# Editing a minibinder against a bacterial HIT family protein

A protein surface that mixes charged side chains with nonpolar patches poses a chemical problem: a binder must cover the patches without burying charges or hydrogen-bonding groups that have no partner. The target here, a bacterial HIT family protein, offered such a surface, formed largely by helices. The binder was an 84-residue miniprotein that faced it with its strands.

Every structure here, and every gain, loss or lack of change, was estimated by computation rather than measured.

Target sequence: MKSDPKECLYCQSNETLHNLMIEVAELSVSRVFIFKEQTYRGRCLVAYKDHVDDINLLGDDDRNAFMSDVVRVTRAMQKVFNPDKINYGAYADTLEHLHFHLVPKYVGGPDFGGVFRMNPQQTYLTEAEYASMAEALRKEL

Starting binder sequence: MNLMQRKLKEFLEFLKSKGIEEYELDLSDADFEGKNYKVGVIEFKADKELRKEIKEKLSELFYSLEPYEKKENILKALIAPKDN

In silico complex, binder last:
Amino acid sequence: MKSDPKECLYCQSNETLHNLMIEVAELSVSRVFIFKEQTYRGRCLVAYKDHVDDINLLGDDDRNAFMSDVVRVTRAMQKVFNPDKINYGAYADTLEHLHFHLVPKYVGGPDFGGVFRMNPQQTYLTEAEYASMAEALRKEL
Amino acid sequence: MNLMQRKLKEFLEFLKSKGIEEYELDLSDADFEGKNYKVGVIEFKADKELRKEIKEKLSELFYSLEPYEKKENILKALIAPKDN
């Protein structure tokens, strides 16, 4: 069942989106967000610009542009956070708008060597900390 | 002198007192949810034995986020000044 854009938090930029994440940039074909839950410090999301369910539904040019945007964010995250690894996840089981989780991981940190948790609801930052993180990422994008 | 400049002056004098005089510093204004923040990134080399003391001084002066250190005794912090 295809989801309705009027019910989609990315399409509507609704209060649910603002409660979960901070928009930091628009790239070629995507929007980049910081996830407010920061157990994996620096965790970002990259959402495709349009209401498209799955990466397999993009034409080659759009798919390549989307993955190029994902790589841009990865490189910015590496410069800002210096993680040991970045895990990538694309699920969208219930929110059928193509987006990738980019999850930095650190040796000795949460879940290194395992599967990241989708929303641990444990670690949140101050507004000043979010502001500094967002600005540091913007300067590298 | 604005708040960020005053906090930085104090922090840089602290670093100098510990023999650290070389650093990379990048300052910016950041708009977040209708409010402007003075923010920055500072990076410098600091020996392992100084890190606890430096991190304590950072948290005294700034809201700060650090990535995990990997090697080469480099400390990098994202900073915004505390209002106190």

A script chose the edits, all in the binder. Each mutant was built on the current lead, the best design up to that point, and compared with it. Its edits were carried forward only if it took the lead.

Mutant 1. L27M and S28L changed the first strand, where L27 grazed target K139, and S28 hydrogen-bonded to that lysine and lay against target E135. Computed binding went down sharply, and the model could not place the binder reliably. Leucine has no hydroxyl, so losing the bond to K139 was one plausible cause.

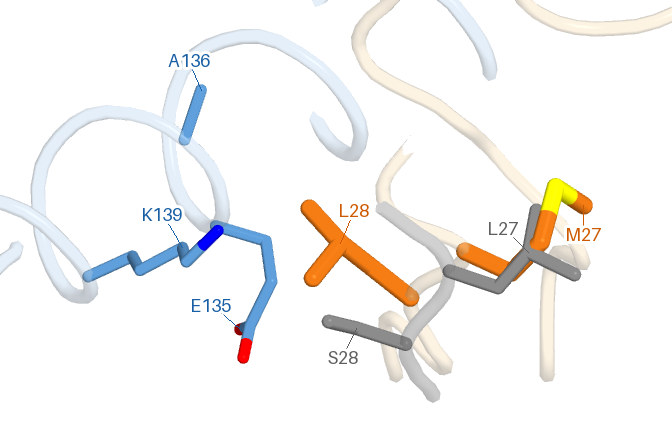
Binder edits S28L and L27M near target E135, A136 and K139, with old side chains gray, new ones orange and target residues blue. Each close-up shows one of several predicted models, with close polar atoms joined by dashes; only those that persist from model to model count as bonds in the text.

Mutant 2. Y68D replaced a ring resting on target Y106, and I79R replaced a side chain that brushed target S132. The pair was predicted to be severely damaging, leaving no dependable pose. Both edits put charges in place of largely nonpolar groups, which may have been costly.

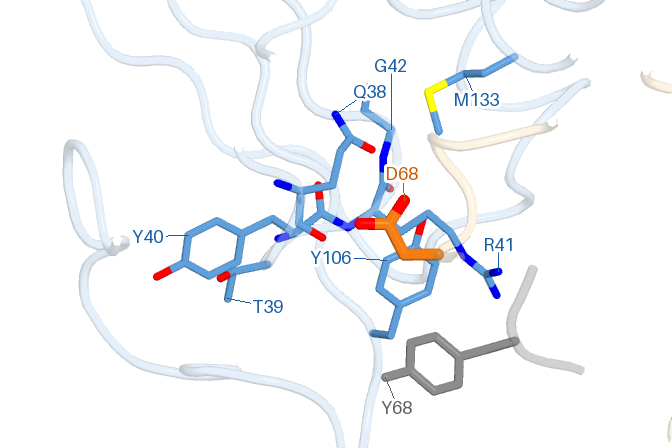
Y68D overlaid on the earlier pose, near target Y40, R41 and Y106.

Mutant 3. L65R altered a leucine nestled against target L125, E129 and M133, while I79T altered the light contact with target S132. By the model, this mutant was much less likely to bind, and its placement was uncertain. Arginine might pair with E129, but probably suited the neighboring leucine and methionine poorly.

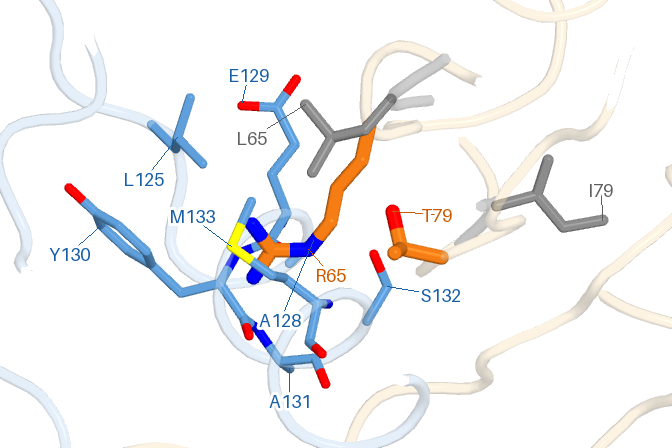
L65R and I79T overlaid on the earlier pose, near target L125, E129, S132 and M133.

Mutant 4. Y37F removed a hydroxyl from a tyrosine that hydrogen-bonded to target E127 and covered E127, A128 and A131. Y68I replaced the ring on target Y106. The mutant ranked better and became the current lead. F37 kept the packing without the hydrogen bond, I68 only skimmed target F81 and N82, and binder E33 gained a salt bridge to target K36. The ring at 37 seemed to matter more than its hydroxyl, though neither edit could be credited alone.

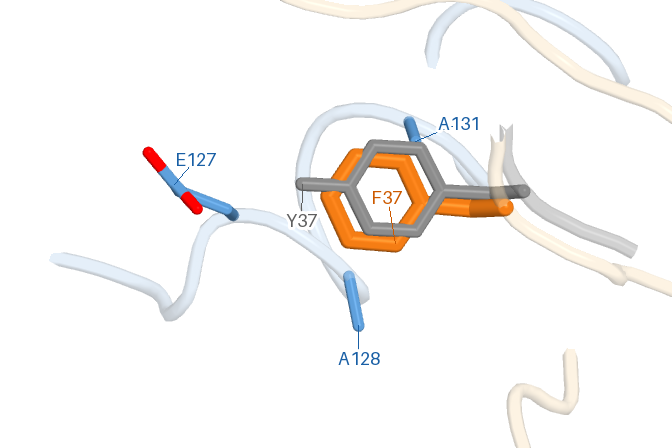
Y37F beside target E127, A128 and A131.

Mutant 5. P67I replaced a proline with no steady target contact in the current lead, and E69Q neutralized a glutamate at the edge of target N82. Computed binding went up, and both edits were kept. I67 settled against target F81 and Q69 against N82, while the backbone of binder I79 gained a hydrogen bond to target S132. Isoleucine suits both strands and aromatic neighbors, which may have helped.

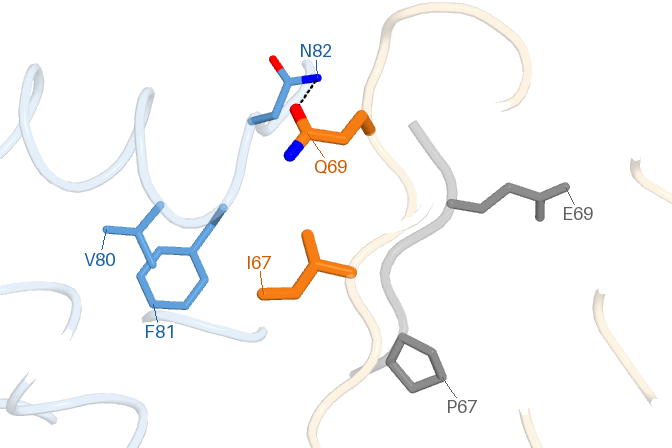
P67I and E69Q near target V80, F81 and N82, with the old binder overlaid on the new pose.

Mutant 6. F32Y added a hydroxyl to a ring lying on target I22, E127, Y130 and A131. E56K reversed a helix charge with no steady target contact. Together they were predicted to be advantageous, giving a new lead. Y32 kept the same neighbors, and binder I68 gained contact with target Y106 and a backbone hydrogen bond to target N82, although the new contacts of Q69 and I79 were lost. These shifts did not clearly explain the gain.

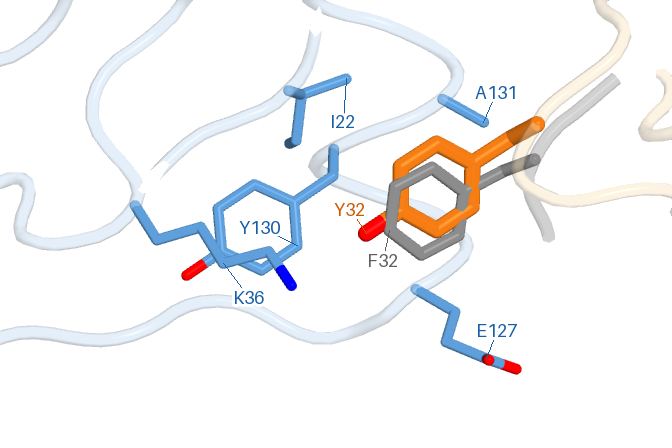
F32Y among target I22, K36, E127, Y130 and A131.

Mutant 7. L65F enlarged the leucine on target L125, E129 and M133, and A80S added a hydroxyl to an alanine touching target A128. This mutant ranked worse. S80 kept its contact, but F65 left the leucine's patch for target R41 and F81, and binder L78 lost target S132 and M133. The ring apparently fitted poorly in these surroundings.

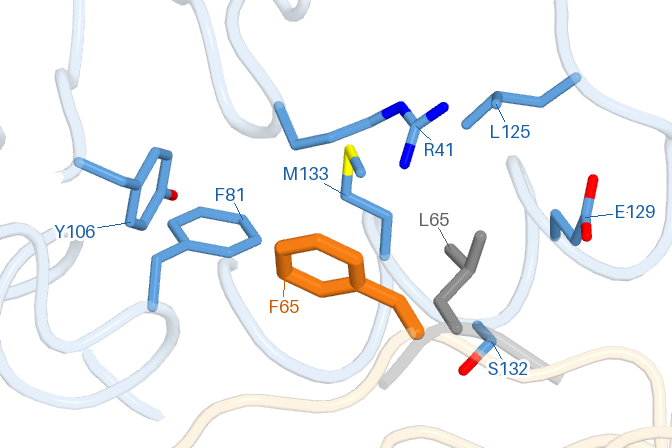
L65F near target R41, F81, L125, E129 and M133.

Mutant 8. D29H changed a residue that grazed target E135, and F37I replaced the ring covering target E127, A128 and A131. Computed binding fell steeply. H29 remained peripheral, while I37 no longer reached A128, suggesting that a branched side chain covered this patch less well than a flat ring.

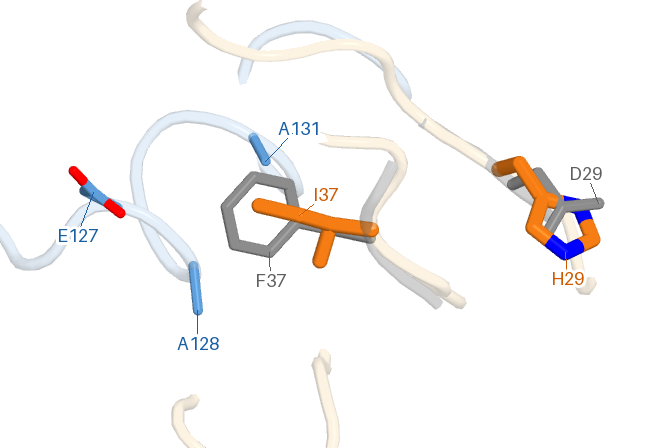
F37I and D29H, with target E127, A128 and A131 drawn.

Mutant 9. Y32F and F37Y restored the starting rings, the first on target I22, E127, Y130 and A131, the second on target E127, A128 and A131. The model judged the result less likely to bind. Both rings kept their packing and Y37 regained its hydrogen bond to E127, but binder I68 lost its backbone bond to target N82. A hydrogen bond need not be a net gain, since both partners must give up water to form it.

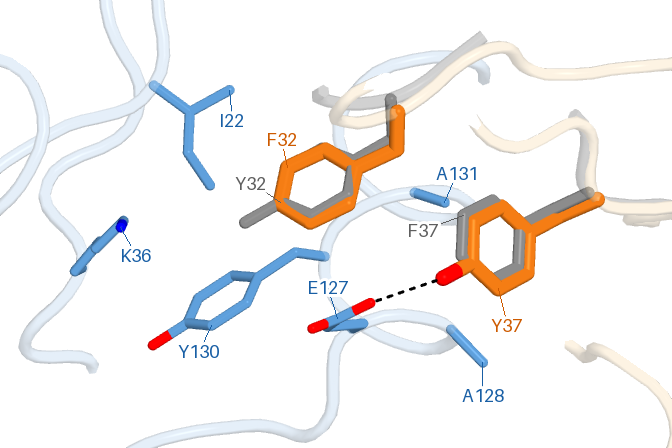
Y32F and F37Y near target I22, E127, A128, Y130 and A131.

Mutant 10. D26Y, Y32H, I68L and K76Y came together. D26 had formed a salt bridge with target K139, Y32 covered the patch around target I22, I68 met target N82 and Y106, and K76 brushed target K79. The set was predicted to be highly damaging, with no trustworthy pose. Losing the salt bridge and shrinking the ring were both possible causes.

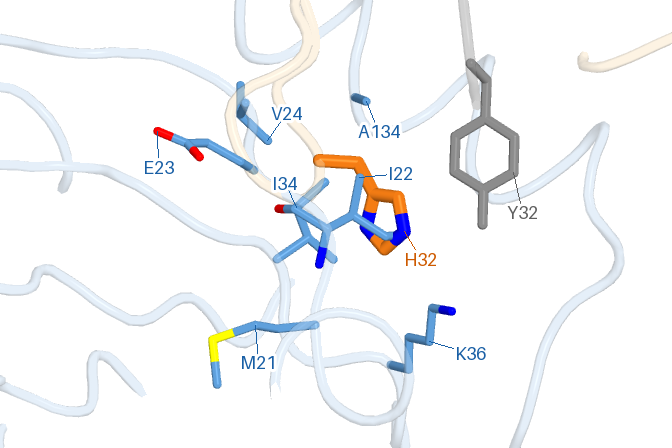
Y32H overlaid on the earlier pose, near target I22, I34 and K36.

Mutant 11. E33I removed a glutamate paired with target K36 but also close to the like charge of target E127. V39P replaced a valine on target S132 and E135. The mutant ranked far worse and could not be placed with confidence. Proline lacks a backbone NH and may have disrupted the second strand.

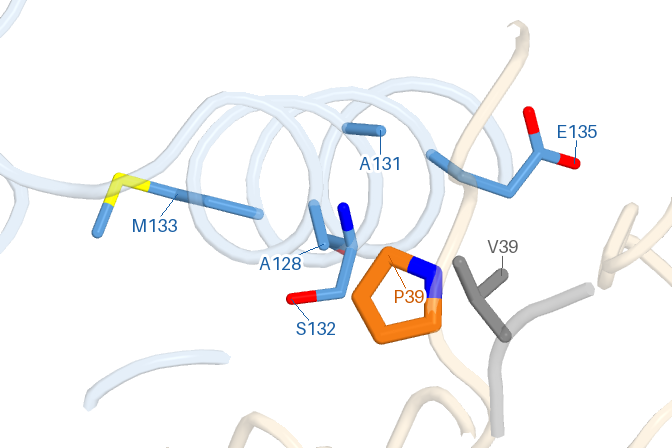
V39P overlaid on the earlier pose, near target A131, S132 and E135.

Mutant 12. D31S and Q69F changed residues that skimmed target R138 and N82, respectively. F37Y altered the ring on target E127, A128 and A131, and S64L changed a residue just touching target E129. Computed binding dropped greatly, and no reliable pose emerged. With four edits, the cause remained unresolved.

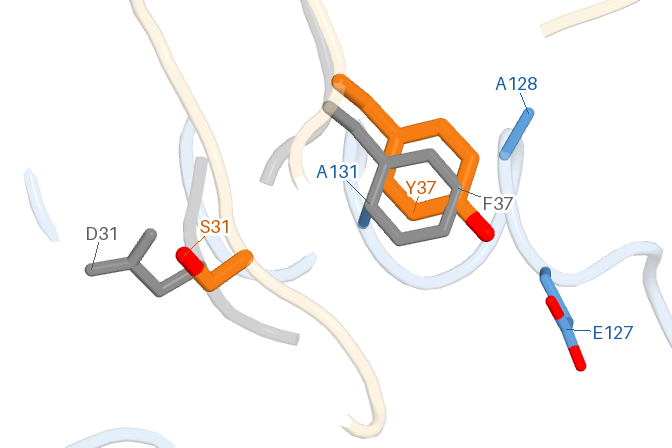
F37Y and D31S, with target E127, A128 and A131 drawn.

Mutant 13. A30D changed an alanine against target A131 and E135, and L65Q changed the leucine on target L125, E129 and M133. The binder became much less likely to bind, by the model, and its pose was uncertain. Aspartate may have been repelled by E135, while glutamine, like arginine earlier, brought polarity to a partly greasy patch.

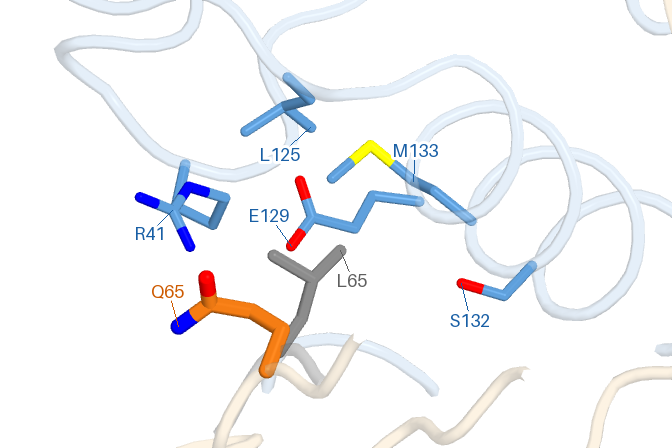
L65Q overlaid on the earlier pose, near target L125, E129 and M133.

Mutant 14. Q69N shortened a side chain grazing target N82, and L78W enlarged one resting on target S132, M133 and A136. The edits were predicted to be very damaging, and the model found no convincing pose. Tryptophan may have been too bulky for that space.

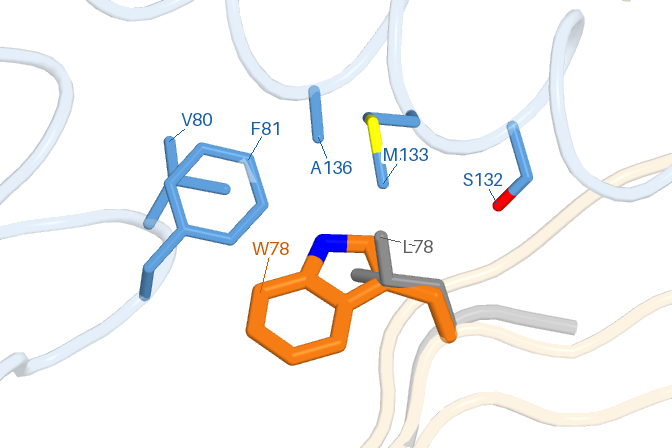
L78W near target V80, F81, S132, M133 and A136.

Mutant 15. L65F and A80S returned, joined by K70E and L78F. L65 had rested on target L125, E129 and M133, A80 on target A128, and L78 on target S132, M133 and A136; K70 formed a salt bridge with target D84. Computed binding went up, and this mutant took the lead. F65 now held the leucine's patch and added target R41, while F78 met target V80, F81 and A136. E70 and S80 barely reached the target, and the backbone of binder S64 bonded to target E129. Comparison with mutant 7 pointed to K70E, L78F or both as the difference; the ring at 78 may have helped seat F65.

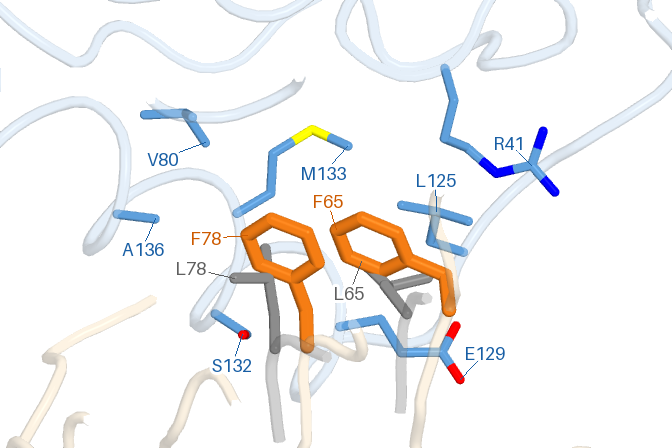
L65F and L78F near target R41, V80, L125, E129, M133 and A136.

Mutant 16. D26L replaced the salt-bridge partner of target K139, and Q69D replaced a glutamine that packed against and hydrogen-bonded to target N82. The pair ranked worse. L26 only brushed the lysine, and D69 kept the hydrogen bond but lost the packing. Either loss could have contributed.

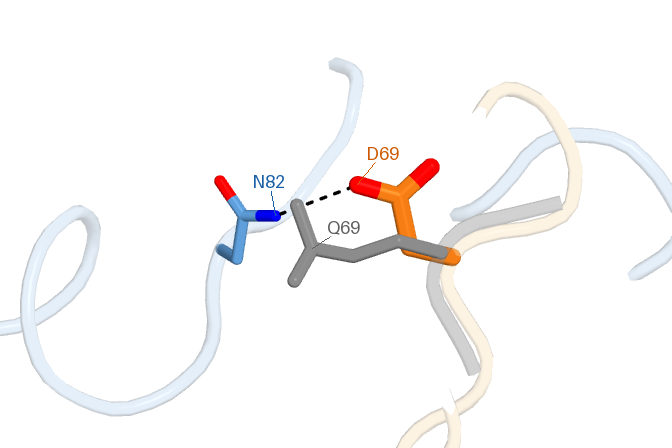
Q69D beside target N82.

Mutant 17. D29R reversed a charge at the fringe of target E135, and F37Y altered the ring on target E127, A128 and A131. Y63H changed a ring on target T126, A128 and E129, and F78Y one on target V80, F81 and A136. Computed binding went far down, without a credible pose. Making three packing rings more polar may have been costly.

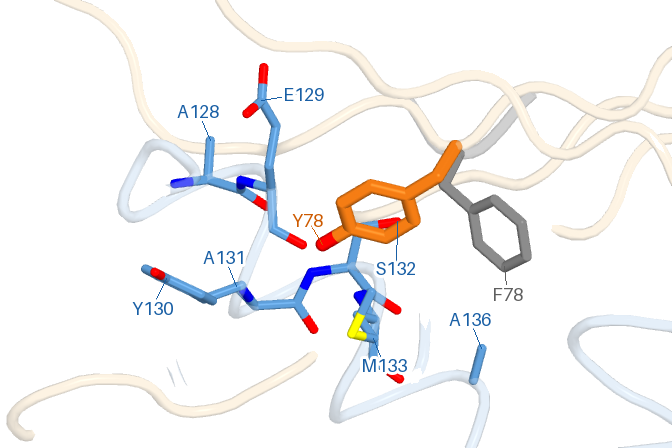
F78Y overlaid on the earlier pose, near target S132, M133 and A136.

Mutant 18. R51K and N73G changed a helix residue and a strand residue, neither in steady contact with the target. The model rated this mutant less likely to bind. Both positions stayed out of contact, and binder Q69 gained a hydrogen bond to the backbone of target N82, so the contacts did not explain the decline.

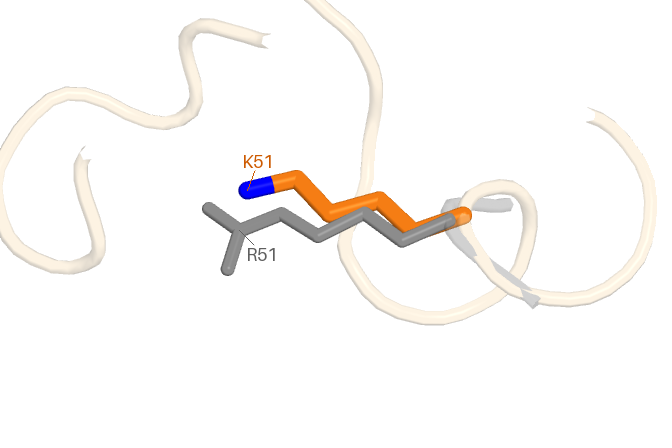
R51K, with no target residue close enough to be drawn.

Mutant 19. S64Q changed the residue whose backbone bonded to target E129, and I79W enlarged the one grazing target S132. The mutant ranked much worse, with its placement in doubt. The larger side chains may have crowded the interface or disturbed the binder's fold.

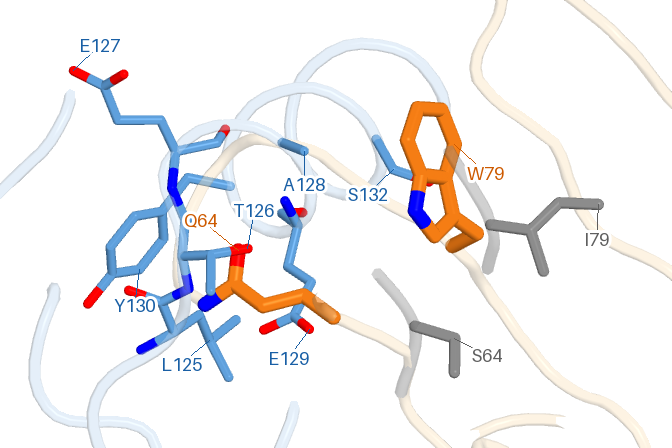
S64Q and I79W overlaid on the earlier pose, near target A128, E129 and S132.

Mutant 15 was the best design overall. It carried F32Y, Y37F, E56K, L65F, P67I, Y68I, E69Q, K70E, L78F and A80S, ranked far better than the start, and had a confidently predicted interface.

Final binder sequence: MNLMQRKLKEFLEFLKSKGIEEYELDLSDADYEGKNFKVGVIEFKADKELRKEIKKKLSELFYSFEIIQEKENILKAFISPKDN

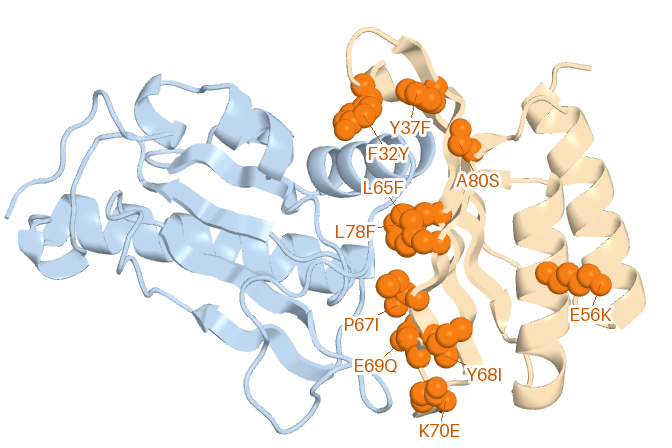
The final complex, with the target pale blue, the binder pale orange and side chains that differ from the start shown as orange spheres.

Although every edit was tested in company, the predictions favored broad aromatic packing against this target. Binder Y32, F37 and Y63 covered the helical surface from target T126 to A131, with tyrosine at 32 and phenylalanine at 37 the preferred pairing. Binder F65, I67 and F78 supplied nonpolar bulk around target L125, M133, F81, Y106 and V80, with phenylalanine at 65 favored only alongside L78F and K70E. Compact binder A30 and V39 lay against target A131 and E135.

Polar partners completed the modelled interface: binder D26 and S28 for target K139, binder K35 for target E127, binder Q69 for target N82, and binder K76 for the backbone of target K79 and V80. The predictions argued against removing the partners of K139, placing polar side chains at binder 65, losing the ring at 37, or introducing aspartate at 30, proline at 39, or tryptophan at 78 or 79.